Engineer: What surface are we looking to cover with this nanobody? The target is a stress responsive alpha-beta barrel domain protein from Gammaproteobacteria.

Target sequence: MIKGAVKRNMILHIVLFTFKKPYNWSSPVALEAEEITRNHPLHISEIRGWVCGRNVADRAVAADFVVLGMFDSQQDVAAYLVHDNHQVGVEKWKAIAEWNVVDIDLNSDLSHAYGLLQSLGIK

Starting nanobody: QLQLVESGGGLVQAGGSLRLSCTASGSPYLEGWFRQGPGKEREFVAYIWVGSGDTYYADSVKGRFTISRDNAKNTLYLQMNSLKSEDTAVYYCAAIEQGGGDPLVWGKGTRVTVSS

The two are predicted to dock like this:
């Protein structure tokens, strides 16, 4: 098998954060956690694409913050997860929020994935 | 809280084999081995995704080391074959637990010395 044909799947990593009481975007620790997370691509070379945003929905079911990360493989997601810079962000967020994660394997939906990547501005 | 206990380190001659074990006290979803040689930074050795069983290896150990897991014993293994002097290091088990956020938890390490 040629190395390029080895099982490596492009991954869209999605995280939704919800603040614990009494934290919100007025909390200095929330601003710090956001800044650290937005800066992960400066320190973690495995990150191919990165978008973060605060929730604008006025709904009880809405999360407060979202991270979208693009990686070349599950190995690169694992490297990101264990990276010291990511772990600093984890410690900050764990104190103030809970989160849910979805990792999407884009290789099975390549034509759909190109449209999604273009709409997210990932280069 | 997730806790990790390594065992299996020791002195082995070059070309020999050794198996490291790491028993977890929680429910990890990503587990791995790292190592730190004398005067070096800690480096990745191998990962396993607990659910799928998919594994990943550093290039320096591919073909010589095998990571595996006994889910019933909640124990991670690193089978190290064809050992070289450059494999001398403290080996650390590391894991991320399900359901509690993503803090990386480290074991205390187990020393492996490969003598010529």

Analyst: A mostly helical patch, with a small contribution from a strand. All structures and binding effects here are computed, reflecting a prediction's judgment of the interface rather than any measurement. Numbering runs sequentially along each chain, without an antibody scheme.

Engineer: Call the best design so far the baseline. What do Y47L and D54N, in and beside CDR2, do to the start?

Analyst: The mutant comes out ahead in the prediction and becomes the baseline. The start has no reliable placement, whereas Leu47 now rests on target Ala78 and Asn54 grazes target Gln74. Neither change can take the credit alone.

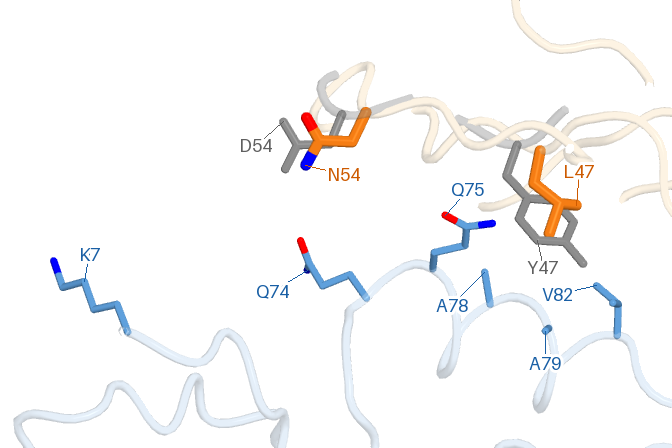
Y47L and D54N, with old side chains gray, new ones orange, and target Lys7, Gln74, Gln75, Ala78, Ala79 and Val82 blue. Here and below, any dashes link polar atoms that lie close in one sampled model; a bond that most other predictions lack is treated as absent in the text.

Engineer: And P103V, in CDR3?

Analyst: It is predicted to bind far more tightly, and is kept. Proline only skims target Gln87, Val90, Glu91 and Lys94. Valine settles against Lys94, and binder Asp102 gains packing on Val90. Removing proline's backbone constraint may let the loop seat better.

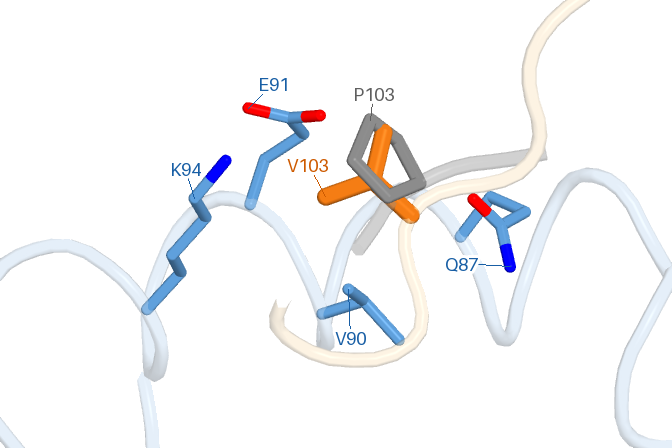
P103V beside target Gln87, Val90, Glu91 and Lys94.

Engineer: What about G51K in CDR2, together with V103P?

Analyst: That falls far behind in the prediction. Gly51 has no consistent target contact, while Val103 lies against target Lys94. With lysine and proline in their places, the nanobody cannot be positioned reliably. This pair doesn't separate the two effects.

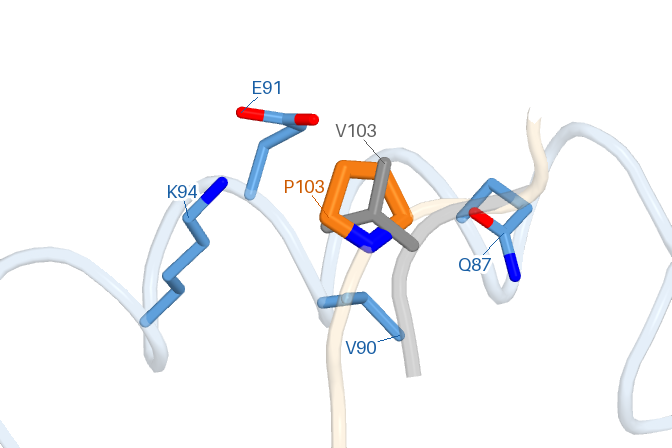
V103P with target Gln87, Val90, Glu91 and Lys94.

Engineer: How does W49M, in CDR2, fare?

Analyst: Predicted binding is weaker, so tryptophan stays. Its rings cover target Val77, Ala78 and Leu81, while methionine keeps only Ala78, probably being too narrow for this hydrophobic patch. Binder Thr55 gains a backbone hydrogen bond to target Gln75, and binder Tyr56 shifts from target Gln74 to Ala79, without making up the difference.

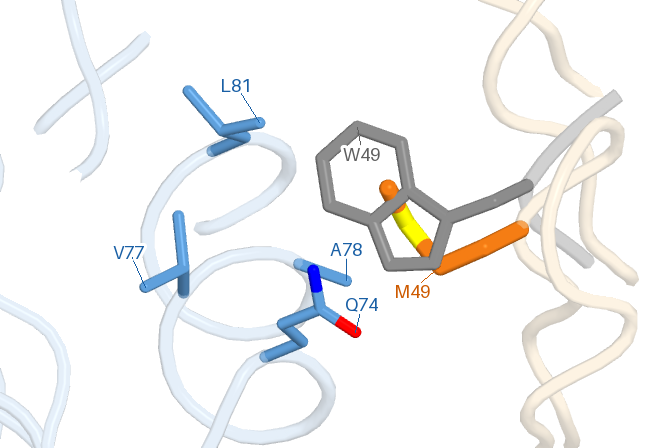
W49M near target Gln74, Val77, Ala78 and Leu81.

Engineer: Suppose we combine T55H in CDR2 with G101T in CDR3?

Analyst: The prediction puts this mutant ahead, and both changes join the baseline. Position 55 has no steady target contact either way. Gly101 only brushes target Val90 and Trp99, whereas threonine supplies a side chain that meets target Lys94. Binder Tyr56 loses its packing on target Gln74. The new Lys94 contact may help, but its effect isn't isolated.

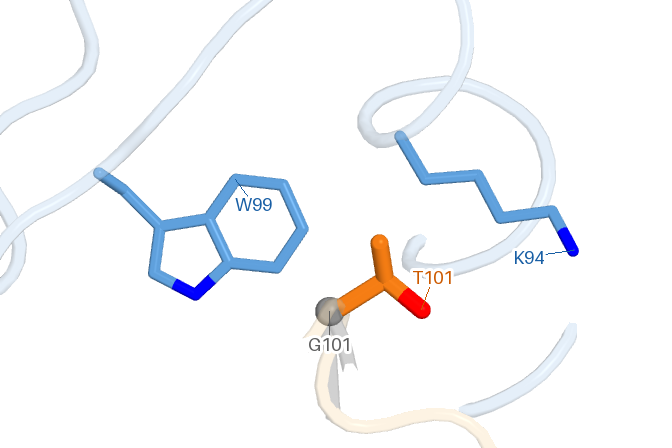
G101T beside target Lys94 and Trp99.

Engineer: What does V103P do by itself?

Analyst: It is predicted to bind far more weakly. Val103 now sits against both Val90 and Lys94 of the target, and proline leaves no dependable binding arrangement. Valine's branched hydrocarbon plausibly suits the target valine and the lysine's carbon chain, while proline may distort the loop.

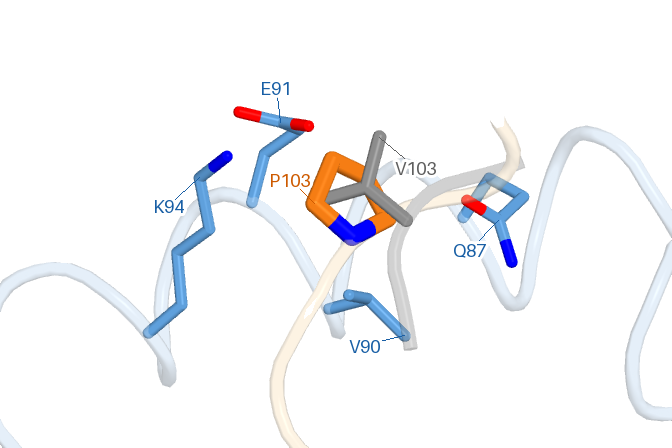
V103P near target Gln87, Val90, Glu91 and Lys94.

Engineer: And Y29R, in CDR1?

Analyst: It comes out far behind in the prediction. Tyr29 just grazes target Leu81, and arginine makes no consistent contact. That small difference doesn't explain so large a drop.

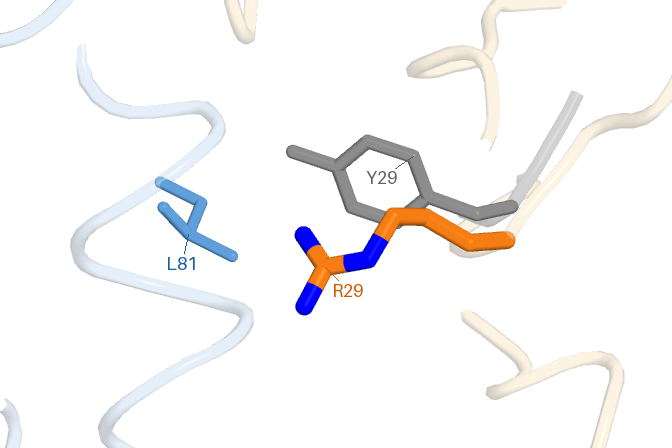
Y29R with target Leu81.

Engineer: How about Y56R at the end of CDR2, with I96Q in CDR3?

Analyst: Much weaker binding is predicted. In the baseline, Tyr56 leans on target Gln75 and Ile96 on target Leu81; the mutant has no reliable placement. A polar glutamine could be a poor partner for that leucine, though the arginine may contribute too.

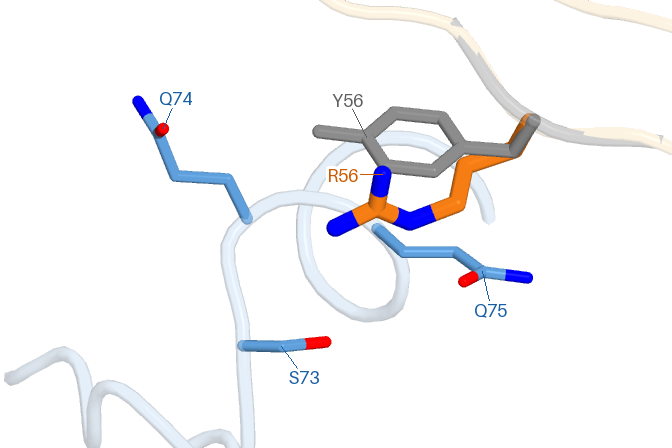
Y56R, laid onto the earlier design's pose, with target Ser73, Gln74 and Gln75.

Engineer: What happens with W49F and T101S?

Analyst: The pair lands far behind in the prediction. Phenylalanine contacts target Gln74 and Ala78, but loses tryptophan's packing on Val77 and Leu81 and its hydrogen bond to the Gln74 backbone. Serine gives up threonine's contact with target Lys94 and only skims Val90 and Trp99. Both side chains shrink, and either loss could matter.

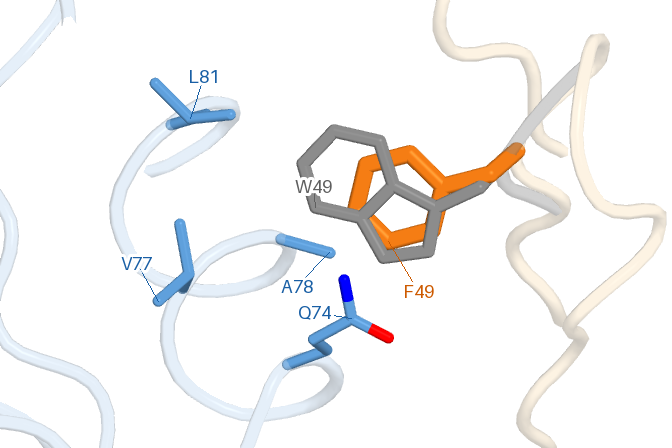
W49F beside target Gln74, Val77, Ala78 and Leu81.

Engineer: And L47F with the CDR3 change L104Q?

Analyst: This mutant is expected to bind far more weakly. Leu47 covers target Ala78 and Val82, while Leu104 meets target Val82 and Gln87, with a backbone hydrogen bond to the latter. No trustworthy arrangement emerges once both are replaced. Added bulk or polarity around the nonpolar Val82 could be responsible.

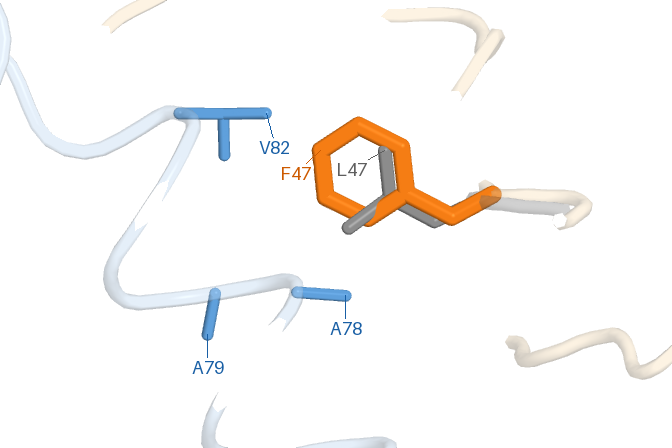
L47F, laid onto the earlier design's pose, with target Ala78, Ala79 and Val82.

Engineer: What about Y56F alone?

Analyst: It comes out about level in the prediction, so the baseline keeps tyrosine. Phenylalanine retains the contact with target Gln75 and adds Gln74, suggesting that the hydroxyl is dispensable.

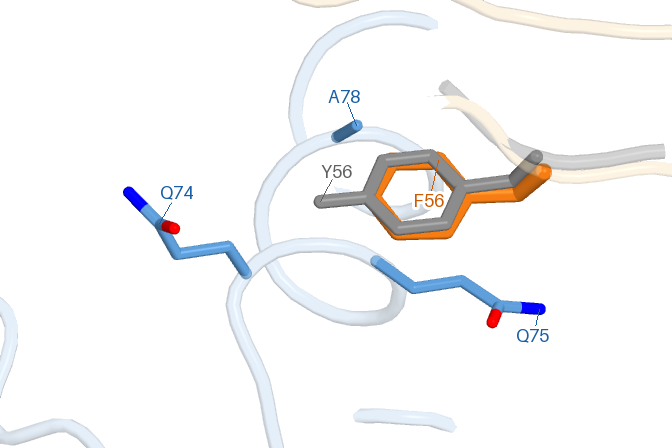
Y56F near target Gln74, Gln75 and Ala78.

Engineer: And Y56T?

Analyst: Predicted binding is essentially unchanged, and the baseline stands. Threonine rests on target Gln75 as tyrosine does, so this contact doesn't seem to need a ring.

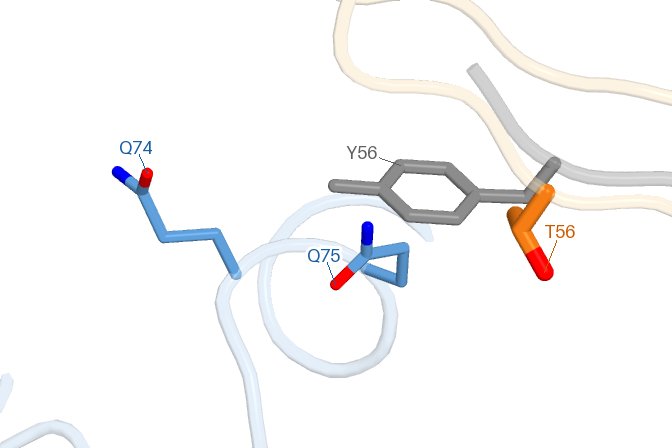
Y56T beside target Gln74 and Gln75.

Engineer: How does D102K, in CDR3, turn out?

Analyst: Far behind in the prediction. Asp102 lies against target Val90 and Trp99, hydrogen bonds to that tryptophan and makes a backbone hydrogen bond to target Gln87. With lysine, the nanobody's placement becomes uncertain. A longer, positive side chain that cannot accept a hydrogen bond probably fits this spot poorly.

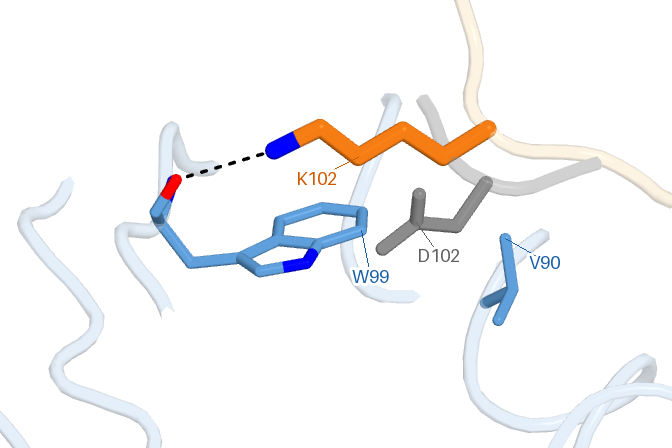
D102K with target Val90 and Trp99.

Engineer: What do Y56H and L104S do together?

Analyst: They are predicted to weaken binding greatly. The baseline has Tyr56 on target Gln75 and Leu104 on target Val82 and Gln87; the mutant has no convincing fit. Since position 56 tolerates phenylalanine and threonine, losing leucine's hydrophobic bulk is the likelier cause, although histidine isn't assessed alone.

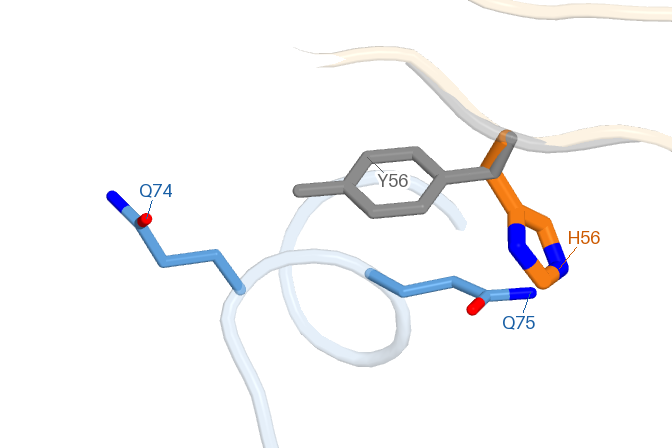
Y56H, laid onto the earlier design's pose, with target Gln74 and Gln75.

Engineer: And L47Y with T101P?

Analyst: The prediction places it far behind. Tyr47 keeps leucine's contacts with target Ala78 and Val82 and adds Ala79. Pro101 keeps target Lys94 and adds Trp99, but binder Asp102 loses its packing on target Val90. Proline may bend CDR3 unfavorably, or tyrosine may crowd the helix. Touching more residues need not mean a better fit.

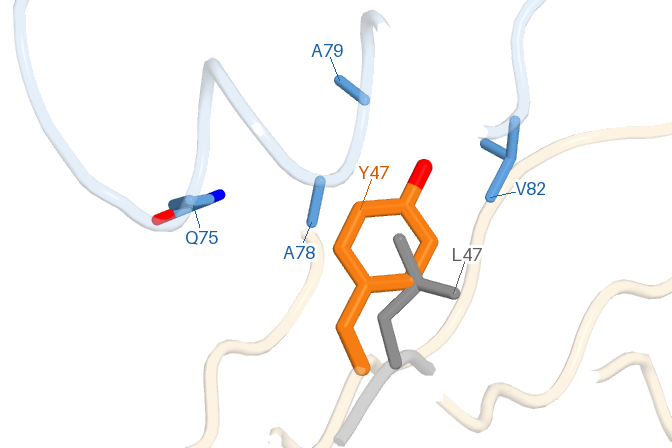
L47Y near target Gln75, Ala78, Ala79 and Val82.

Engineer: How about L47T with Y56W?

Analyst: It is predicted to bind more weakly. Where leucine covers target Ala78 and Val82, threonine hardly reaches Ala78. Trp56 keeps target Gln75 and adds Gln74. The lost hydrophobic packing is a plausible cause, though the changes aren't separated.

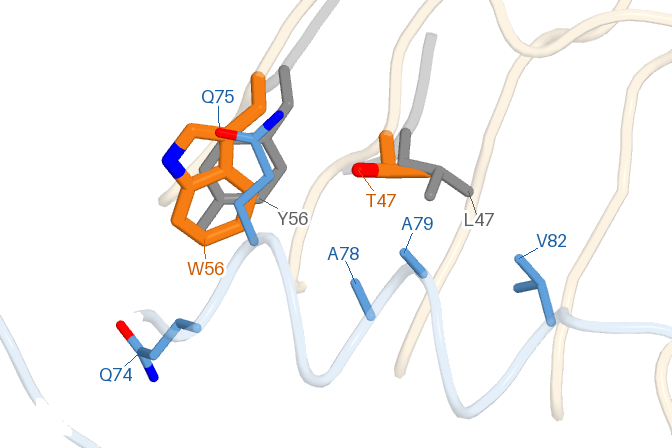
Y56W and L47T with target Gln74, Gln75, Ala78, Ala79 and Val82.

Engineer: Which design is best overall?

Analyst: The baseline carrying Y47L, D54N, T55H, G101T and P103V. It comes out far ahead of the start in the prediction, with a confidently modelled interface.

Its sequence: QLQLVESGGGLVQAGGSLRLSCTASGSPYLEGWFRQGPGKEREFVALIWVGSGNHYYADSVKGRFTISRDNAKNTLYLQMNSLKSEDTAVYYCAAIEQGGTDVLVWGKGTRVTVSS

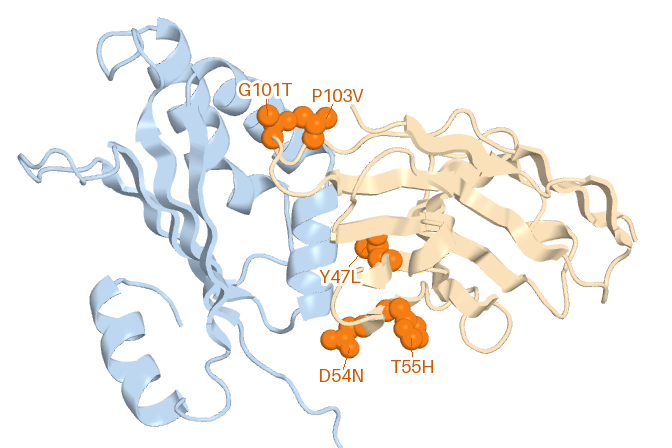
The whole final complex, with the target pale blue, the binder pale orange and side chains that differ from the start as orange spheres.

Engineer: So what does this target want from a binder?

Analyst: The predictions favor hydrophobic cover over target Val77, Ala78, Leu81 and Val82. On the binder, that means a broad tryptophan at 49, which also hydrogen bonds to the target backbone, and probably aliphatic side chains like Leu47, Ile96 and Leu104, though those three change only in pairs. Binder Leu30 and Phe34 add packing but are never varied.

Against target Gln87, Val90, Lys94 and Trp99, they favor a CDR3 with a short hydrogen bond acceptor, Asp102, next to a branched Val103, with Thr101 possibly helping. In CDR2, Asn54 hydrogen bonds to target Gln74, and position 56 accepts tyrosine, phenylalanine or threonine about equally.

The clearest things to avoid in the binder are proline at 103, lysine at 102, methionine at 49 and arginine at 29. More tentatively, the predictions disfavor polar replacements at 47, 96 and 104, and aromatic rings at 47.